Side-chain changes in a nanobody against a bacterial 3'-5' exoribonuclease

The target was a bacterial 3'-5' exoribonuclease: MSRLWFDTEFIDDGRRIELLSIGVVRDDGATYYAEPIEADREAVNPWVRENVLPKLCGPQKARHEIAADLVAFAGANPEWWAYYADYDWVALCQLFGPMVDLPSGWPMFCRDLEQLAVDLGIDIESSVPPSGQHHALADAEWTRAAWDFCQSVKLGSESVL

The starting nanobody, numbered sequentially like the target, was: QVQLVESGGGLVQPGGSLRLSCAASGFPLSGPYTRASGWFRQAPGQGLEAVAAIIGEEAYTYYADSVKGRFTISRDNSKNTLYLQMNSLRAEDTAVYYCAAVLQYEENYPELEFYWGQGTLVTVSS

The predicted pose of the binder on its target:
């Protein structure tokens, strides 16, 4: 089993989610990053154009190549984490088609760091301020660090002094 | 054997400063399997409070709201030592301060384990 933290940048027009980039950190510290070459970068809103597109510096790959790469990177029975995960998970899953076509052994749900933080009573952005980079790999690295903080608090509170 | 040894505690007047040290052995503080390292404190009759931490290889930092701007966490990787610089100390900072680390033991078993030292007493009083 591998634990993975990921983040995405995407186009959202209120009806469709289109992946612009994905960054993944694995529990051994290995990283993955790619940008779908098929993404319609001319159709982005002004905020994405100003804050996200300048950070996209490759590598660009076909969506099917990214899907294959993620299967190899995640291994068998992965556990996926993201921060406010709903749209990130949709964007990731769409690399494989409908949800039922996810690789064997993959969960059909993503774990949400915000839910973990709320359950622990943690304001995660105040506790572990993000770097504000708007780059999917950098944001995935923050997601892992923030998750580690939440686990440290949980483990510390379970220890009896 | 994982070991964390704190030093630098003592009696200090309000407004004063102290520097706590934590010598780590058996693991590198900056290694990829050291997921977090930091300082917790416990005042009499209180639960354990996270004070400051360095998190991940990117070295994200955490500070409790009560210490922001007054305390600074740092790490000397060549000495495998964690520090807490405590300035503008207040009576409410009185506690036993514990150095702690969260380690991932092995790739195949990605469970996290919490280790901590024996603590060092900081007393802030007139």
């Amino acid at each position: 089993m591998s634990r993975l933290w990921f983040d995405t940048e995407f186009i959202d027009d209120g009806r469709r989610i289109e992946l612009l980039s994905i960054g993944v950190v694995r529990d051994d510290g290995a990283t993955y990053y790619a940008e779908p070459i098929e993404a319609d970068r001319e159709a982005v809103n002004p905020w994405v154009r100003e804050n996200v597109l300048p950070k996209l510096c490759g590598p660009q790959k076909a969506r099917h190549e990214i899907a294959a790469d993620l299967v190899a990177f995640a291994g068998a029975n992965p556990e996926w984490w993201a921060y406010y995960a709903d749209y990130d998970w949709v964007a990731l899953c769409q690399l494989f088609g409908p949800m039922v076509d996810l690789p064997s052994g993959w969960p059909m749900f993503c774990r949400d760091l915000e839910q973990l933080a709320v359950d622990l009573g943690i304001d995660i952005e105040s506790s572990v301020p993000p770097s504000g980079q708007h780059h999917a790999l950098a944001d995935a690295e923050w997601t892992r660090a923030a998750w580690d903080f939440c686990q440290s608090v949980k483990l510390g509170s379970e220890s009896v002094l | 054997q994982v070991q964390l040894v704190e030093s630098g505690g003592g009696l200090v007047q309000p407004g004063g400063s102290l520097r706590l040290s934590c010598a780590a052995s058996g693991f590198p503080l900056s290694g990829p399997y050291t997921r977090a390292s930091g300082w917790f404190r416990q005042a009499p009759g209180q639960g354990l409070e996270a004070v400051a931490a360095i998190i991940g290889e990117e070295a994200y930092t955490y500070y409790a709201d009560s210490v922001k701007g007054r305390f600074t966490i740092s790490r000397d990787n060549s000495k495998n030592t964690l520090y807490l610089q405590m300035n503008s100390l207040r009576a409410e900072d009185t506690a036993v301060y514990y150095c702690a680390a969260v380690l991932q033991y092995e790739e195949n078993y990605p469970e996290l384990e919490f280790y901590w030292g024996q603590g060092t007493l900081v007393t802030v009083s007139s």

Every statement about binding was inferred from computed structures, and nothing was measured.

Round 1 tested Tyr109Leu in the nanobody's CDR3, and predicted affinity was about the same. The tyrosine had made no consistent contact with the target, and the leucine only grazed target Asp27. With so little lost or gained, the starting design remained the template, the best design so far and the basis for the next mutation.

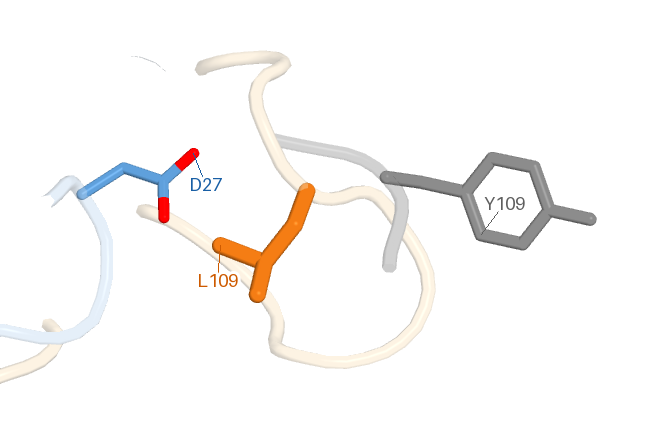
Tyr109Leu is shown near target Asp27, with the old side chain in gray, the new one in orange and the target residue in blue. Only one of the repeated predictions is pictured each time, with dashes for its possible hydrogen bonds; the text goes by what most predictions agree on, which may be fewer bonds.

In round 2, Tyr60Asp in CDR2 was predicted to weaken binding greatly. The tyrosine had rested against target Val128, Trp142 and Ala145, a hydrophobic patch formed by a loop and a helix, whereas the variant could not be placed reliably on the target. Aspartate is short and costly to strip of water, which probably made it a poor cover for this patch. The template kept Tyr60.

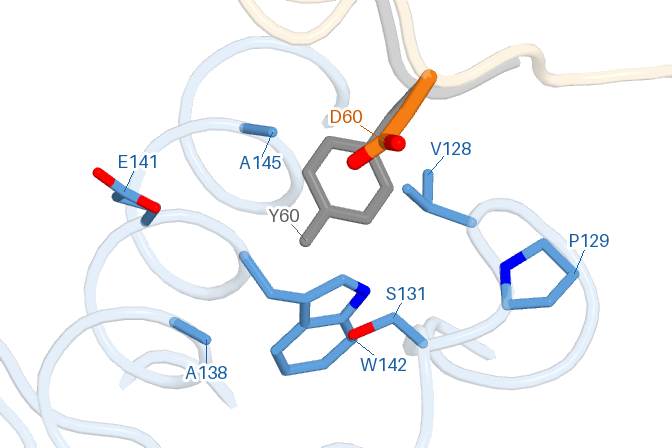
Tyr60Asp is laid onto the template's pose, among target residues including Val128, Trp142 and Ala145.

Round 3 made the same substitution further along CDR2, Tyr62Asp, and predicted affinity was far lower. Tyr62 had lain against target Ser127 and Phe149, and with aspartate no dependable binding arrangement emerged. Losing the contact between aromatic rings was a likely cause, and the mutation was dropped.

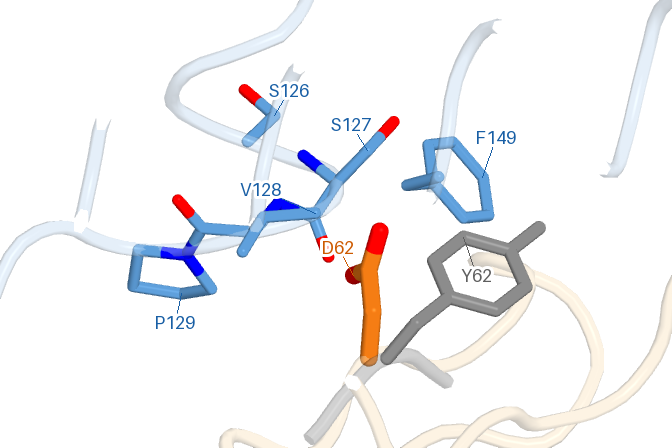
Tyr62Asp is overlaid on the template's pose, with target Ser126 to Pro129 and Phe149.

Thr61Asp, between those CDR2 tyrosines, followed in round 4 and was predicted to diminish binding sharply. The threonine had only brushed target Ser127, Val128 and Pro129, yet the variant's position on the target became uncertain. Such light contacts did not explain so large a loss, although the new charge may have disturbed the segment carrying both tyrosines. Thr61 stayed.

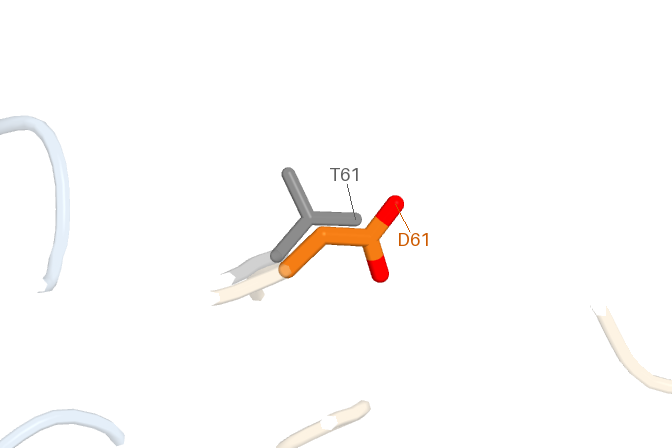
Thr61Asp is shown with no target residue near enough to draw.

Round 5 tried Glu107Asp in CDR3, which gave much lower predicted affinity. The glutamate had no lasting target contact, but shortening it by a methylene group left no trustworthy model of the complex. The contacts offered no explanation, and the template was unchanged.

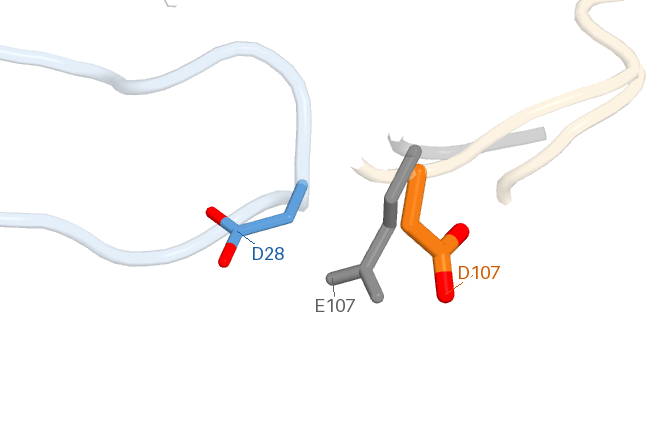
Glu107Asp is shown with target Asp28.

In round 6, the CDR1 mutation Arg35Phe was predicted to weaken binding severely. Arg35 had leaned against Arg144 and Asp148 on a target helix, forming a salt bridge with Asp148. Phenylalanine removed the like-charge pairing with Arg144, but it could not form the bridge, and the variant had no well-defined placement. The attraction to Asp148 plausibly outweighed the repulsion, and Arg35 was retained.

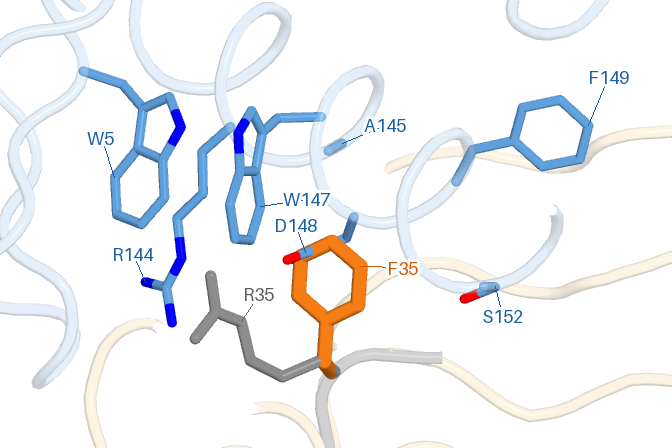
Arg35Phe is laid onto the template's pose, near target residues including Arg144 and Asp148.

Round 7 returned to CDR2 with Tyr60Val, and predicted affinity fell steeply. Where tyrosine had covered target Val128, Trp142 and Ala145, valine yielded no convincing complex and was discarded. Since both a charged and a hydrophobic replacement had fared badly, this patch probably needed the reach and broad face of the ring.

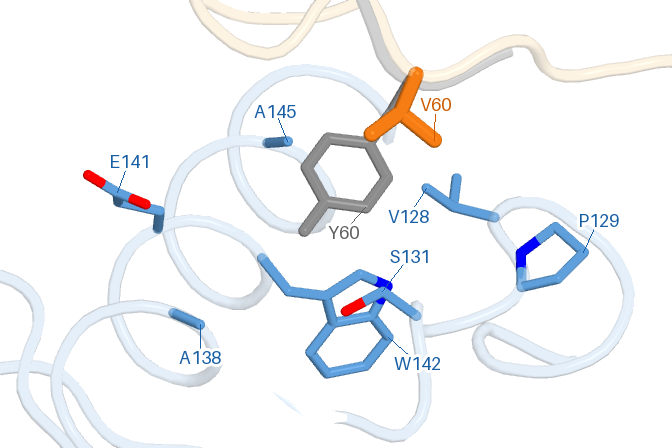
Tyr60Val is superimposed on the template's pose, facing target Val128, Trp142, Ala145 and their neighbors.

Tyr62Arg, the CDR2 mutation of round 8, was predicted to diminish binding greatly. The contacts with target Ser127 and Phe149 gave way to an unresolved placement. Arginine can interact favorably with aromatic rings, but here its flexible, charged side chain apparently could not stand in for tyrosine, which remained in the template.

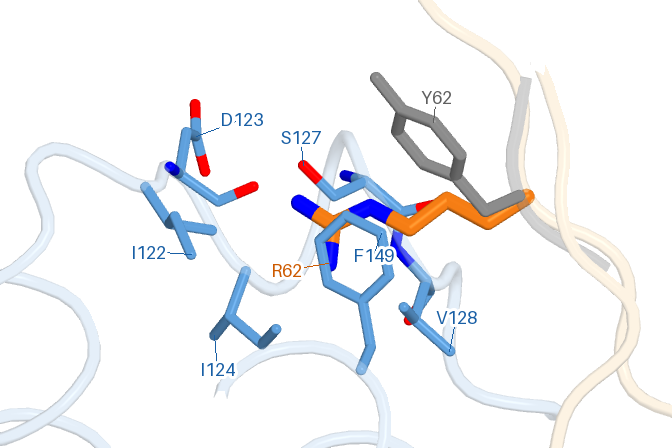
Tyr62Arg is laid onto the template's pose, with target Ile122 to Ile124, Ser127, Val128 and Phe149.

Round 9 tested Tyr62His, for which predicted affinity was far lower. Histidine kept a ring at the position that had met target Ser127 and Phe149, but the complex could not be modelled with confidence. Its ring is smaller and more polar, so the three replacements together suggested a need for a large, uncharged, mostly nonpolar surface. Tyr62 was kept.

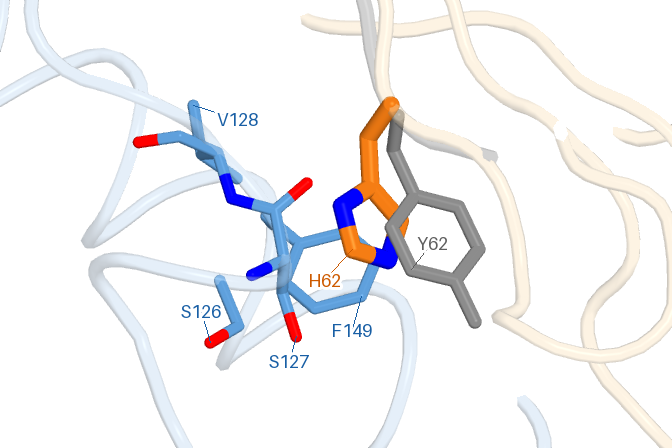
Tyr62His is overlaid on the template's pose, beside target Ser126, Ser127, Val128 and Phe149.

In round 10, Phe114Lys in CDR3 was predicted to weaken binding substantially. Phe114 had sat against target Leu155 and Gly156 in a helix and Ser159 in the following loop. The lysine variant found no reliable position, perhaps because a charge was poorly tolerated against the nonpolar Leu155, and it was set aside.

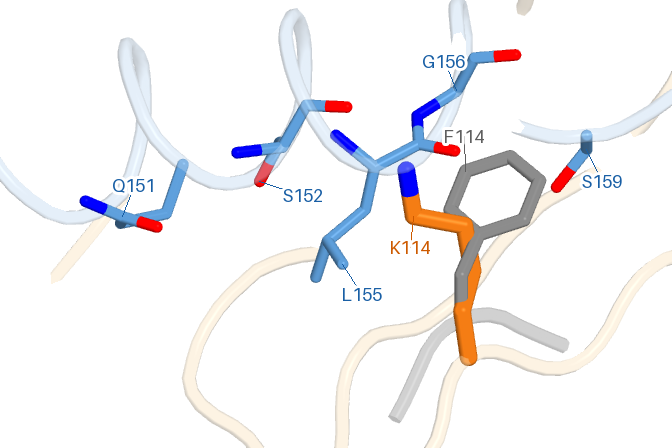
Phe114Lys is laid onto the template's pose, with target Gln151, Ser152, Leu155, Gly156 and Ser159.

In round 11, Phe114Leu was predicted to strengthen binding substantially. Leucine kept the contact with target Leu155 while giving up those with Gly156 and Ser159, so touching more residues had not meant a better fit. Taken with the lysine result, this suggested that the site favored a hydrophobic side chain and accommodated a compact, branched one more easily than a ring. The variant became the template.

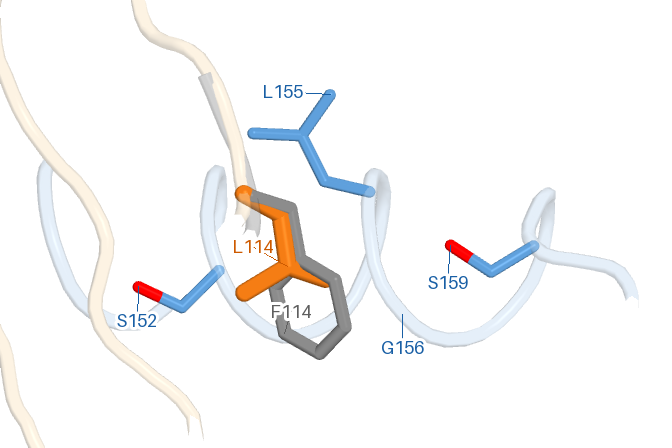
Phe114Leu is shown with target Ser152, Leu155, Gly156 and Ser159.

Round 12 introduced Pro110Leu in CDR3, and predicted affinity was higher. In the current template, the proline touched target Met1 and Arg3, and its backbone formed a hydrogen bond to Arg3. Leucine preserved these interactions and also reached Ser2 on the target's first strand. Elsewhere, nanobody Gln104 gained a hydrogen bond to target Arg144, and nanobody Tyr109 came against target Asp28. The longer side chain and freer backbone may both have helped the loop settle, and the mutation was carried forward.

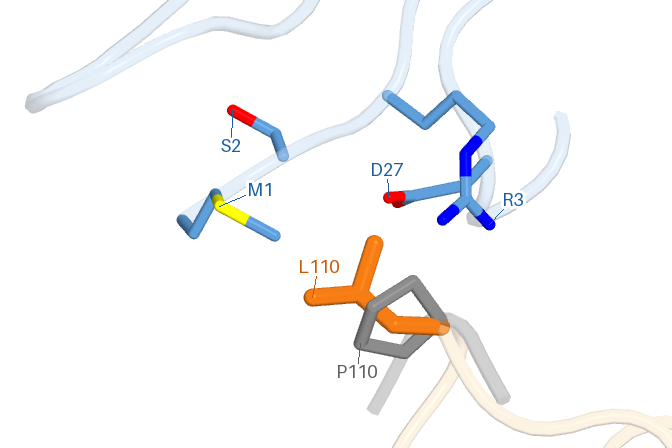
Pro110Leu is shown with target Met1, Ser2, Arg3 and Asp27.

Val102Leu, near the start of CDR3, came in round 13 and was predicted to boost binding. Valine had contacted target Ser152, whereas leucine met Asp148, a turn away on the same helix. The hydrogen bond from nanobody Gln104 to target Arg144 disappeared, so it was apparently dispensable. Leucine's extra length may have filled the space along the helix better, and it joined the template.

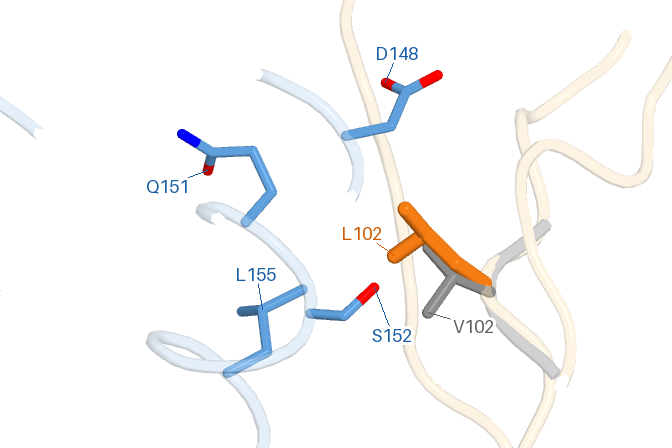
Val102Leu is shown with target Asp148, Gln151, Ser152 and Leu155.

Round 14 tried Tyr109Asn in CDR3, which left predicted affinity essentially unchanged. By now the tyrosine lay against the target loop residues Asp27 and Asp28, while asparagine made no persistent contact. The ring therefore seemed to contribute little at this acidic loop, and the template stayed as it was.

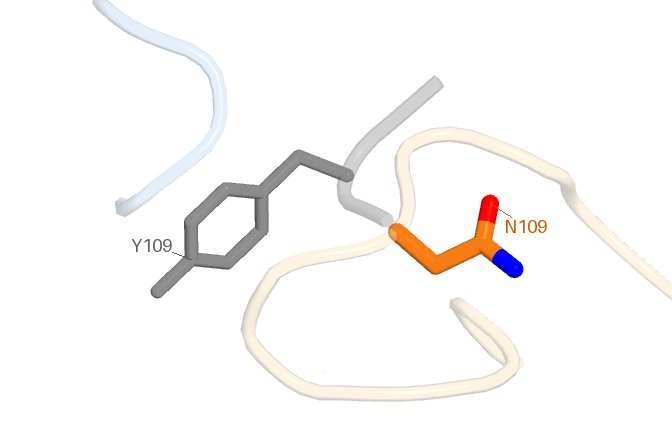
Tyr109Asn is shown with the template laid onto the new pose and no target residue close enough to draw.

Round 15 combined CDR1 and CDR3 mutations in Ala36Val/Tyr109Leu, and the pair was predicted to strengthen binding. Ala36 had scarcely reached target Ser152, whereas valine fitted against both Asp148 and Ser152. Leu109 kept the tyrosine's contacts with target Asp27 and Asp28, and nanobody Arg35 no longer pressed against target Arg144. Fuller packing on the helix was a plausible reason for the gain. Neither mutation could take the credit, however, because Ala36Val was never tested alone and Tyr109Leu had been tested alone only on a different template. Both were kept.

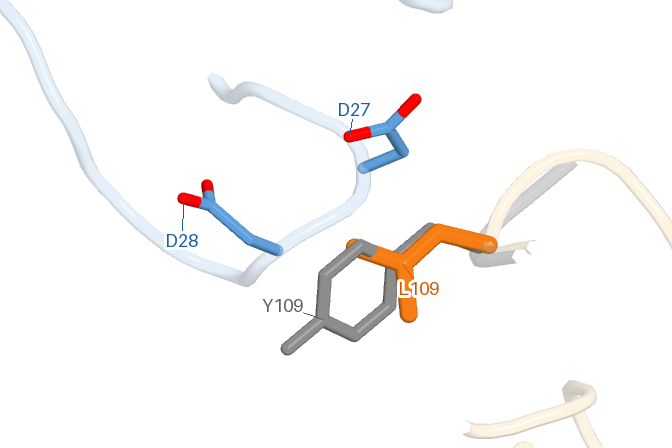
The Tyr109Leu mutation of the pair is shown with target Asp27 and Asp28.

The best design overall carried Ala36Val/Val102Leu/Tyr109Leu/Pro110Leu/Phe114Leu, and its predicted affinity was far higher than that of the start. Its interface was modelled with confidence, and its sequence was: QVQLVESGGGLVQPGGSLRLSCAASGFPLSGPYTRVSGWFRQAPGQGLEAVAAIIGEEAYTYYADSVKGRFTISRDNSKNTLYLQMNSLRAEDTAVYYCAALLQYEENLLELELYWGQGTLVTVSS

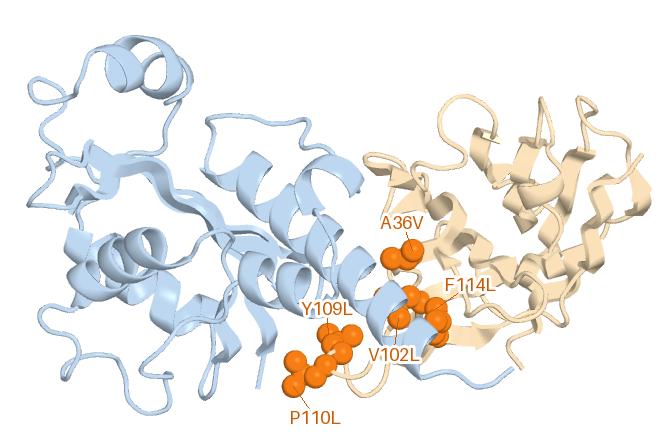
The whole final complex is shown with the target in pale blue, the nanobody in pale orange and the side chains that differ from the start as orange spheres.

The predictions favored a binder that covered the target's helical surface from Trp142 to Gly156, along with the segments beside it. In CDR2 they favored large aromatic side chains, with Tyr60 on target Val128, Trp142 and Ala145, and Tyr62 on target Ser127 and Phe149. In CDR1 they favored Arg35 as a salt-bridge partner for target Asp148.

Elsewhere, the preference was for branched aliphatic side chains: Leu114 against target Leu155, Leu110 against target Met1 to Arg3, and Leu102, which in the final model lay against target Ser152, as did nanobody Val36. Position 109 tolerated several kinds of side chain. Nanobody Ile55, Gln104 and Leu112 also contacted the target, and framework residues Phe40, Leu48, Tyr98 and Trp116 met its C-terminal stretch, but none of these was varied.

The predictions argued against shrinking or charging the CDR2 tyrosines, trading Arg35 for phenylalanine, or placing lysine at position 114. They also disfavored aspartate at positions 61 and 107, where having little or no target contact did not make a residue safe to change.